# Fitting a minibinder to nucleoside 2-deoxyribosyltransferase

A tryptophan, with its broad aromatic side chain, marks a largely helical patch on nucleoside 2-deoxyribosyltransferase from Cyanophyceae. A 70-residue minibinder faces this patch with three helices.

Target sequence: MSLKVDMDLEKIGHIYLAAPLFTRGEIAFNLELYKYLTEEGYRVFLPQKECEKAKGEDIYKTCLRGLQSSAIVIAILDGADADSGTCWECGYAASRNIPIIAVRTDFRISGDTGGFNAMLYYSAEKVIVNDENVFEAIVRELKLLKIS

Starting binder: NPETAEEALAQLEAFLEEAREQYGPGVVDPTQLQLVALMREAAGTDDPERRQELVEQIRATQDAWRAANQ

Computed backbone of the complex, before any changes:
């Protein structure tokens, strides 16, 4: 009750976690990040959790509403090519001036200029690449941007 | 369900065009549509020089828009 009263969470939108969901590793990573951020006191929209029971067009509408109301997007851009769903989410955020923290956790070259991934890198508000303490690095950036 | 970044951004562009027609430029600024169109082209081009030009245009447009809306 103590410290959170000073932040007035009612005036702050949530964090939208834009990340691929194709492998068990991706799903597990996204869930661990979600848990870490919520333990740090952030409201987090995690598509894989918010859409557990939704089907088809309901998934799209649920994610769109979550994105429209977000204060910031955390985008996981791991892999050789950016995931198309993540690209949509990031394109929307960029077009609405919603800040993006771009995150790479793998060692692959992120400077590939082939397509959206490189473009998002240059348009993101903050970029975190291959940090050994990536969850802590994300929270540090959220604090610098005064997200709560 | 789109398979590429270019297809995803084309879907976003179409979505914003429909929203602008329905709700007007106050809800969907013409700059939003311009940005998404530039992003779609950047995602679809194989030419690294053209891609760099597009990235620079996107950055400049975003900076100008942010300054105007502060």
């Amino acid at each position: 009750m103590s410290l959170k009263v000073d932040m007035d969470l009612e005036k702050i939108g949530h964090i939208y976690l834009a990340a691929p969901l194709f492998t068990r590793g991706e799903i597990a990573f996204n869930l661990e990040l979600y848990k870490y951020l919520t333990e740090e006191g952030y409201r987090v929209f995690l598509p894989q959790k918010e859409c557990e029971k939704a089907k088809g067009e309901d998934i799209y509408k649920t994610c769109l509403r979550g994105l429209q109301s977000s204060a910031i997007v955390i985008a996981i851009l791991d892999g050789a090519d950016a995931d198309s769903g993540t690209c949509w989410e990031c394109g929307y955020a960029a077009s609405r001036n919603i800040p993006i923290i771009a995150v790479r956790t793998d060692f692959r070259i992120s400077g590939d200029t082939g397509g959206f991934n490189a473009m998002l890198y240059y348009s993101a508000e903050k970029v975190i690449v291959n940090d050994e303490n990536v969850f802590e690095a994300i929270v540090r950036e959220l604090k610098l941007l005064k997200i709560s | 369900n789109p398979e590429t970044a270019e297809e995803a951004l084309a879907q976003l562009e179409a979505f914003l065009e429909e929203a602008r027609e329905q709700y007007g430029p106050g809800v969907v600024d013409p700059t939003q549509l311009q940005l998404v169109a530039l992003m779609r082209e950047a995602a679809g081009t194989d030419d690294p020089e053209r891609r760099q030009e597009l990235v620079e245009q996107i950055r400049a447009t975003q900076d100008a828009w942010r300054a105007a809306n502060q």

Binder helix 1 lies against that tryptophan, Trp88, while helix 2 meets target Ser95 and Met119, and helix 3 reaches target Asn97 and Tyr122. Each step mutates the current lead, the best design so far, and is compared with it. All structures and outcomes come from computational prediction and assessment of the interface, not from measurement.

## Step 1: p.Arg51Thr

Binder Arg51, in helix 3, only grazes target Gly114 and Gly115. With threonine here, predicted affinity is higher, and the variant becomes the current lead. Thr51 lightly touches target Gly115 and Ala118. Such faint contacts explain little, though a short side chain may fit more easily beside this loop.

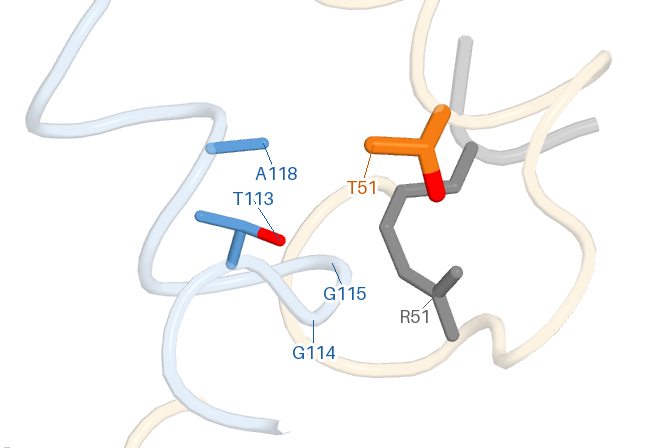
The p.Arg51Thr site, with the old side chain gray, the new one orange and target Thr113, Gly114, Gly115 and Ala118 blue. Here and below, any dashes link polar atoms that lie close in one sampled model; the text goes by what most predictions agree on, which may be fewer bonds.

## Step 2: p.Gln32Phe

In binder helix 2, Gln32 hydrogen-bonds to target Ser95 and rests against both it and Arg96. The phenylalanine variant ranks far lower and is dropped. It has no reliable pose, plausibly because a bulky nonpolar ring suits these polar neighbours poorly.

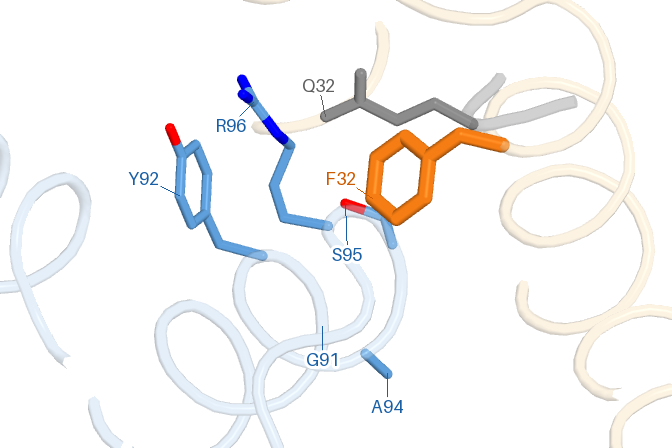
The p.Gln32Phe variant laid onto the earlier pose, near target Ser95 and Arg96.

## Step 3: p.Thr51Arg and p.Gln62Met

Binder Thr51, which brushes target Gly115 and Ala118, reverts to arginine. Also in helix 3, methionine replaces Gln62, which hydrogen-bonds to the backbone of target Ala94. The pair is predicted to bind far worse, so the current lead stands. No dependable complex emerges, and this step alone cannot divide the blame.

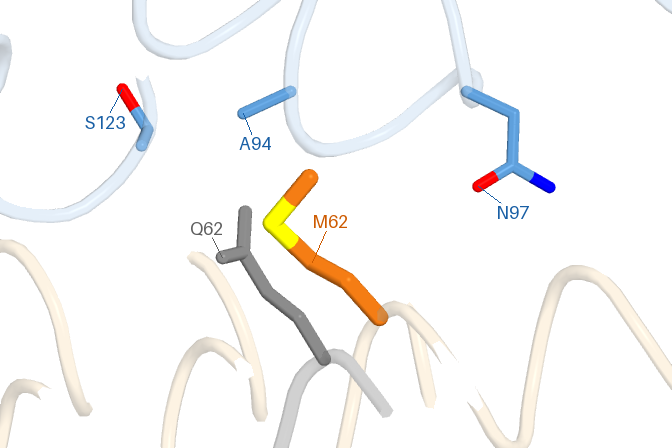
The p.Gln62Met site, with target Ala94, Asn97 and Ser123.

## Step 4: p.Ala8Leu

Ala8, in binder helix 1, sits against target Ser84. Predicted affinity is far lower with leucine, and alanine stays. The variant cannot be placed with confidence, which suggests too little room for a larger side chain.

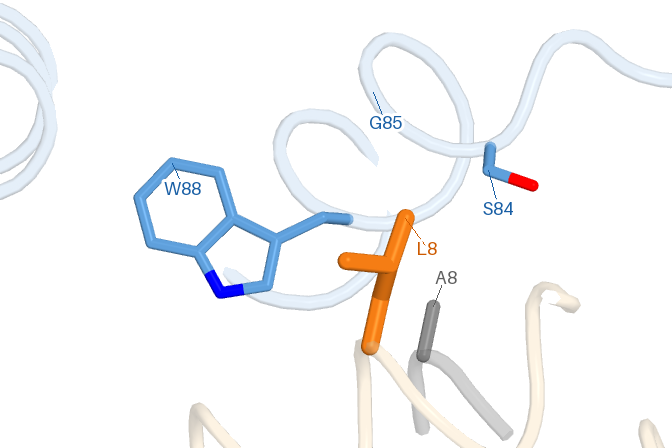
The p.Ala8Leu site beside target Ser84, Gly85 and Trp88.

## Step 5: p.Gln62Ile

Isoleucine replaces binder Gln62, the hydrogen-bond partner of the target's Ala94 backbone. The design ranks far lower and is discarded. Its placement is uncertain; a branched hydrocarbon may be a poor substitute for an amide facing polar backbone atoms.

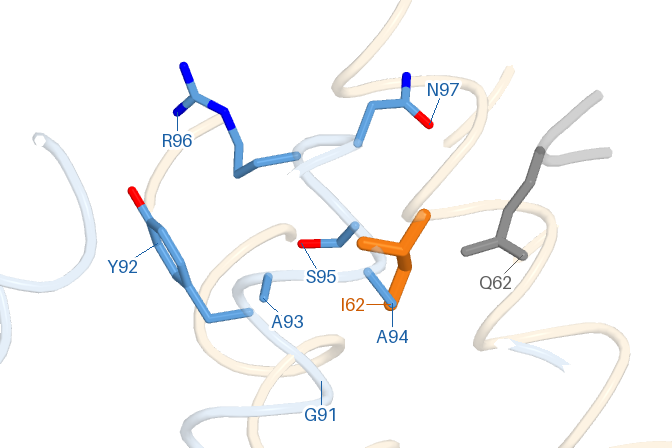
The p.Gln62Ile variant overlaid on the earlier pose, near target Ala94, Ser95 and Asn97.

## Step 6: p.Ala5Leu and p.Val55Tyr

Two binder residues grow: Ala5 in helix 1, which contacts target Cys87 and Phe116, and Val55 in helix 3, which contacts target Met119 and Tyr122. Predicted affinity is lower, and neither mutation is kept.

Leu5 retains Cys87 but trades Phe116 for Met119. Tyr55 adds contact with target Ala118 and a hydrogen bond to the Met119 backbone, while binder Ala8 loses target Ser84. The extra bulk at either position may shift the binder out of its close fit.

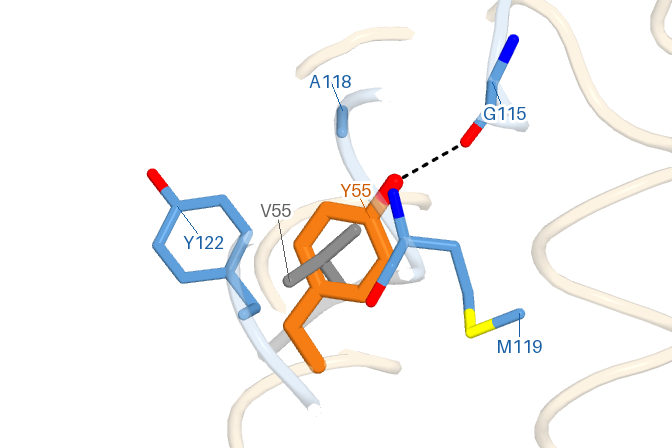
The p.Val55Tyr site among target Ala118, Met119 and Tyr122.

## Step 7: p.Gln62Met

Methionine again replaces binder Gln62, which bonds to the backbone of target Ala94, this time with Thr51 retained. The variant is predicted to bind far worse and is set aside. It lacks a trustworthy pose, so this mutation alone can produce a loss like that in step 3. Matching glutamine's length without its polarity appears insufficient.

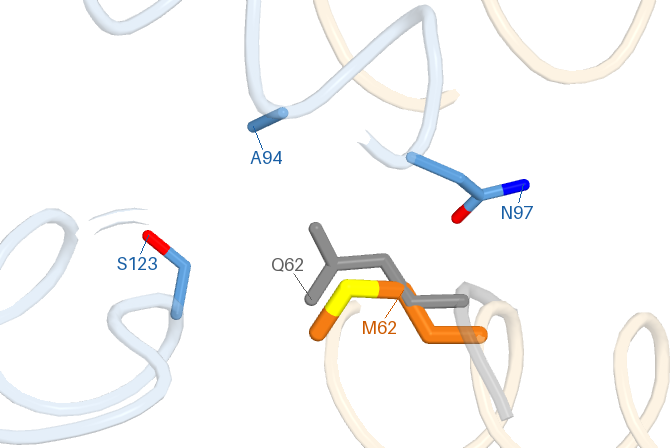
The p.Gln62Met variant on the earlier pose, with target Ala94, Asn97 and Ser123.

## Step 8: p.Thr51Asp and p.Gln62Asn

Binder Thr51, in light contact with target Gly115 and Ala118, becomes aspartate, while Gln62, bonded to target Ala94, shortens to asparagine. This combination ranks far lower, leaving the current lead in place. No clear binding arrangement is found. The shorter amide may not reach the backbone, but the new charge could also be responsible.

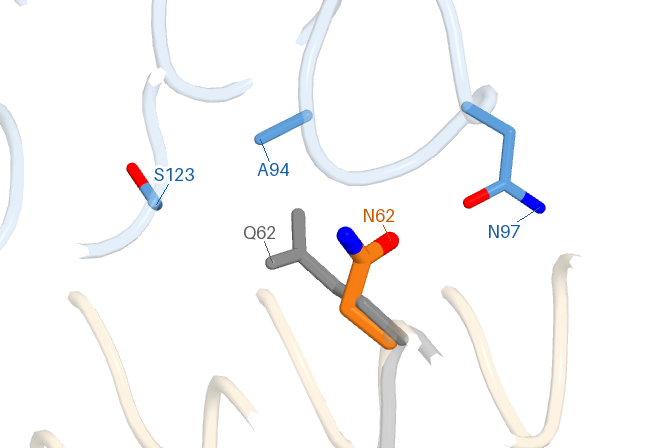
The p.Gln62Asn mutation superimposed on the earlier pose, beside target Ala94, Asn97 and Ser123.

## Step 9: p.Pro25Asp and p.Gln32Glu

Acidic residues replace binder Pro25, a loop residue without steady target contact, and Gln32, which hydrogen-bonds to target Ser95 and touches Arg96. Predicted affinity is higher, and both mutations join Thr51 in the current lead.

Asp25 finds no steady partner, whereas Glu32 lies against Ser95 and forms a salt bridge with Arg96. Backbone hydrogen bonds appear from binder Val27 to Arg96 and from binder Thr45 to target Gly115. Charge pairing is a plausible cause, although neither mutation is isolated. Binder Gln62 loses its bond to target Ala94, so that bond may not fully explain the position's sensitivity.

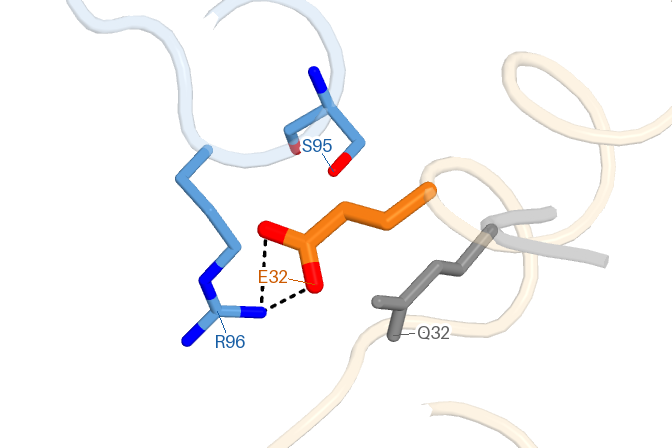
The p.Gln32Glu site with target Ser95 and Arg96.

## Step 10: p.Phe15Ile and p.Val36Glu

Phe15, in binder helix 1, nestles against target Leu3, Leu64 and Trp88, while Val36, in helix 2, skims target Gly91 and Ser95. With isoleucine and glutamate in their places, the design ranks far lower and is dropped. Its pose is unresolved. Lost aromatic packing, a partly buried charge or both could account for this.

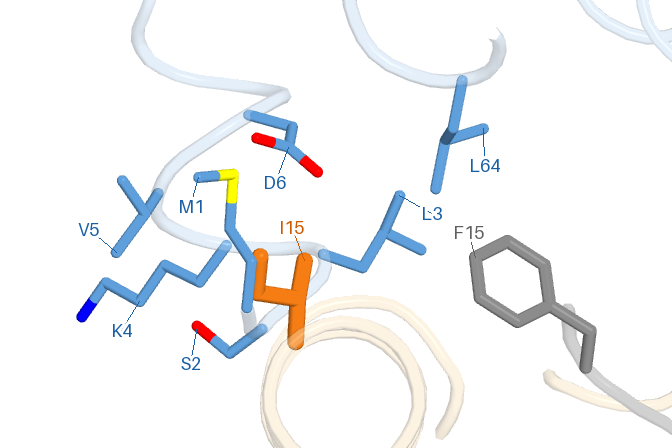
The p.Phe15Ile mutation laid onto the earlier pose, near target Leu3 and Leu64.

## Step 11: p.Glu32Phe and p.Val36His

Rings replace binder Glu32, the salt-bridge partner of target Arg96, and Val36, which just reaches target Gly91 and Ser95. Predicted affinity is far lower, and the current lead holds. The absence of a reliable pose echoes phenylalanine in step 2, though histidine may add crowding.

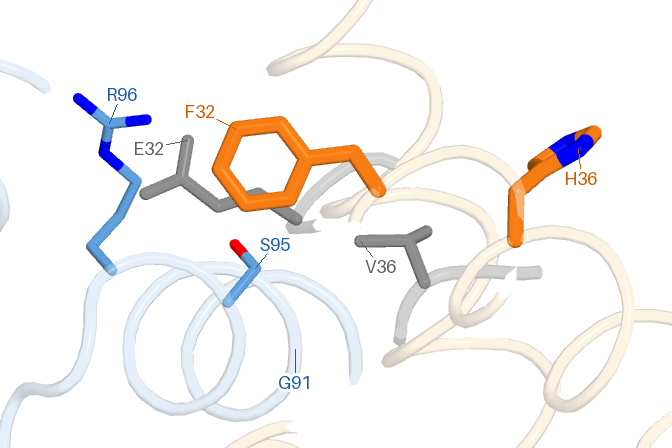
Both p.Glu32Phe and p.Val36His on the earlier pose, with target Gly91, Ser95 and Arg96.

## Step 12: p.Trp65Leu

Trp65, in binder helix 3, leans on target Asn97. The leucine variant is predicted to bind better and becomes the current lead. Leu65 contacts target Ser95 instead, and binder Leu9, Leu35 and Arg59 gain packing against target Met119, Ala94 and Tyr122, respectively. Binder Ala5 and Leu9 lose target Phe116, and the Thr45 backbone bond disappears. The smaller side chain may let the helices settle differently.

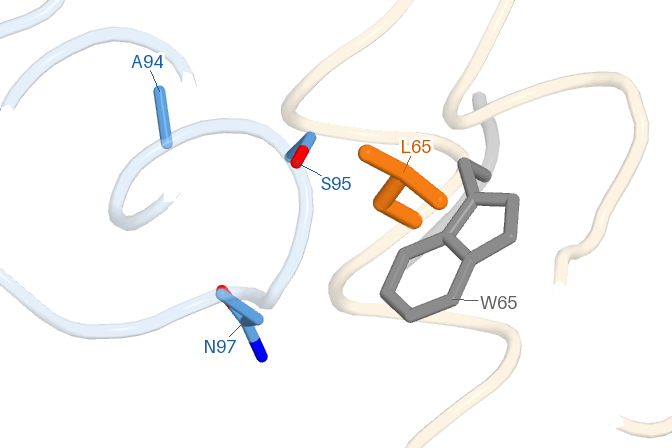
The p.Trp65Leu site beside target Ala94, Ser95 and Asn97.

## Step 13: p.Leu12Tyr and p.Leu65Val

Binder Leu12, in helix 1, fits against target Trp88, Gly91 and Tyr92, and binder Leu65 meets target Ser95. Changed to tyrosine and valine, they give a design that ranks far lower and is discarded. No convincing complex is predicted. Tyrosine may overfill the space above Gly91, or valine may provide too little reach and helix stability.

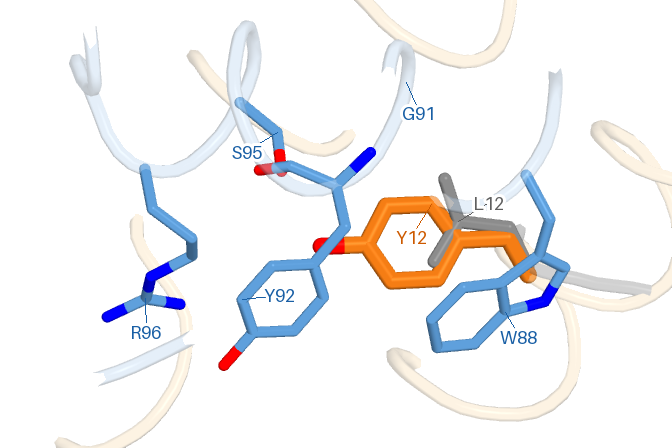
The p.Leu12Tyr mutation overlaid on the earlier pose, near target Trp88, Gly91 and Tyr92.

## Step 14: p.Ala19Glu and p.Glu32Gln

Ala19, in binder helix 1, grazes target Leu3 and becomes glutamate. Binder Glu32, which touches target Ser95 and pairs with Arg96, returns to glutamine. The variant ranks higher, and both mutations are carried forward.

Glu19 has no steady target contact, while Gln32 rests on Ser95 and hydrogen-bonds to its backbone. Binder Ala5, Leu9 and Ala43 gain target Phe116, although binder Leu9, Arg59 and Gln62 lose packing against target Met119, Tyr122 and Ser123, respectively. The salt bridge is evidently dispensable here. Better coverage of Phe116 may explain the gain, but neither mutation can be credited alone.

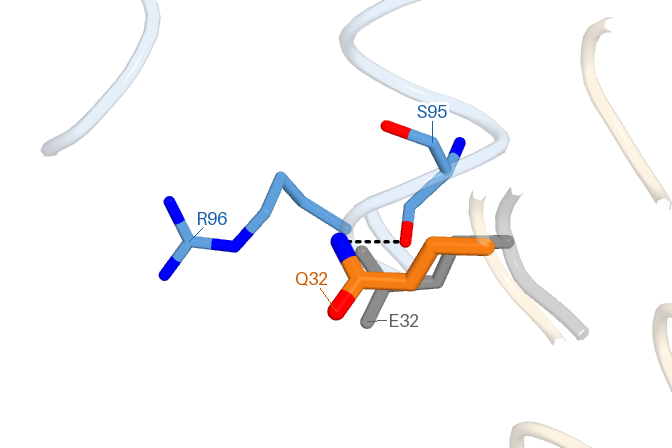
The p.Glu32Gln site with target Ser95 and Arg96.

## Step 15: p.Val55His

Histidine replaces binder Val55, which lies against target Met119 and Tyr122. The design is predicted to bind worse, so valine stays. His55 keeps both contacts and adds target Ala118, but binder Pro48 and Thr51 lose target Thr113 and Gly114. As may happen with tyrosine, a larger residue seems to gain local contact at the expense of fit elsewhere.

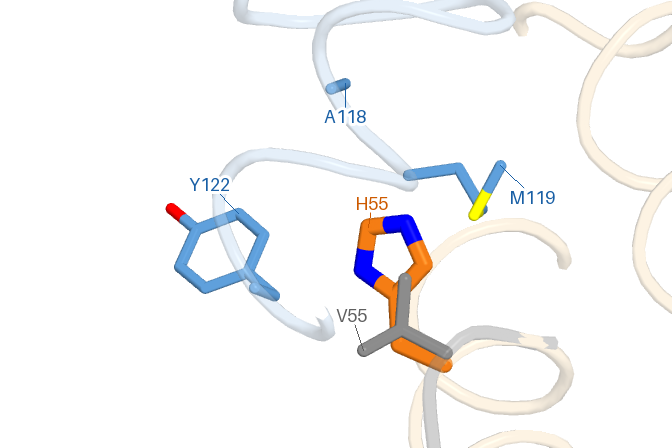
The p.Val55His site among target Ala118, Met119 and Tyr122.

## Step 16: p.Leu12Glu

Binder Leu12, seated against target Trp88, Gly91 and Tyr92, becomes glutamate. Predicted affinity is far lower, and the mutation is rejected. The pose is uncertain, probably because a carboxylate is costly to bury against this nonpolar surface.

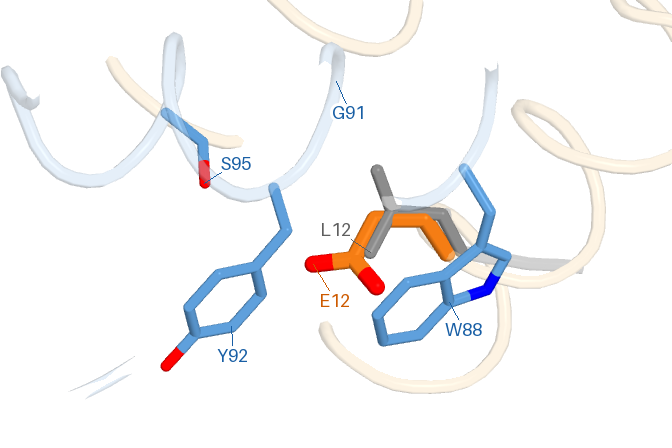
The p.Leu12Glu variant on the earlier pose, near target Trp88, Gly91 and Tyr92.

## The resulting design

The best design is that of step 14, carrying p.Ala19Glu, p.Pro25Asp, p.Arg51Thr and p.Trp65Leu. It ranks far higher than the start, and its interface is predicted with confidence.

Final binder: NPETAEEALAQLEAFLEEEREQYGDGVVDPTQLQLVALMREAAGTDDPERTQELVEQIRATQDALRAANQ

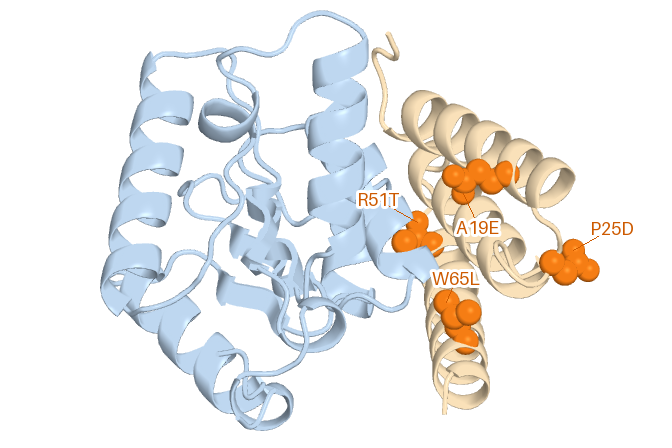
The final complex, with the target pale blue, the binder pale orange and side chains that differ from the start as orange spheres.

## What this target wants from a binder

The predictions favor a closely fitted nonpolar centre. Binder Leu12 and Phe15 cover target Trp88; binder Ala5, Leu9 and Ala43 meet target Phe116; and binder Met39, Ala42, Val55 and Ile58 surround target Met119. Within the binder, position 8 does best small, position 12 aliphatic and position 55 compact. Threonine is preferred to arginine at 51, and leucine to tryptophan at 65.

Around this centre, the predictions favor polar side chains: glutamine or glutamate at binder position 32, facing target Ser95 and Arg96, and glutamine at 62, although the final contacts do not explain that preference. Binder Arg59 bonds to the backbone of target Tyr122, and binder Arg66 engages target Asn97 and Glu125, but neither is tested by mutation.

The changes to avoid, on these predictions, are bulk at binder position 8, negative charge at 12, rings at 32 or 55, and nonpolar replacements at 62. A side chain that adds contacts locally can still lower predicted affinity when others are lost elsewhere.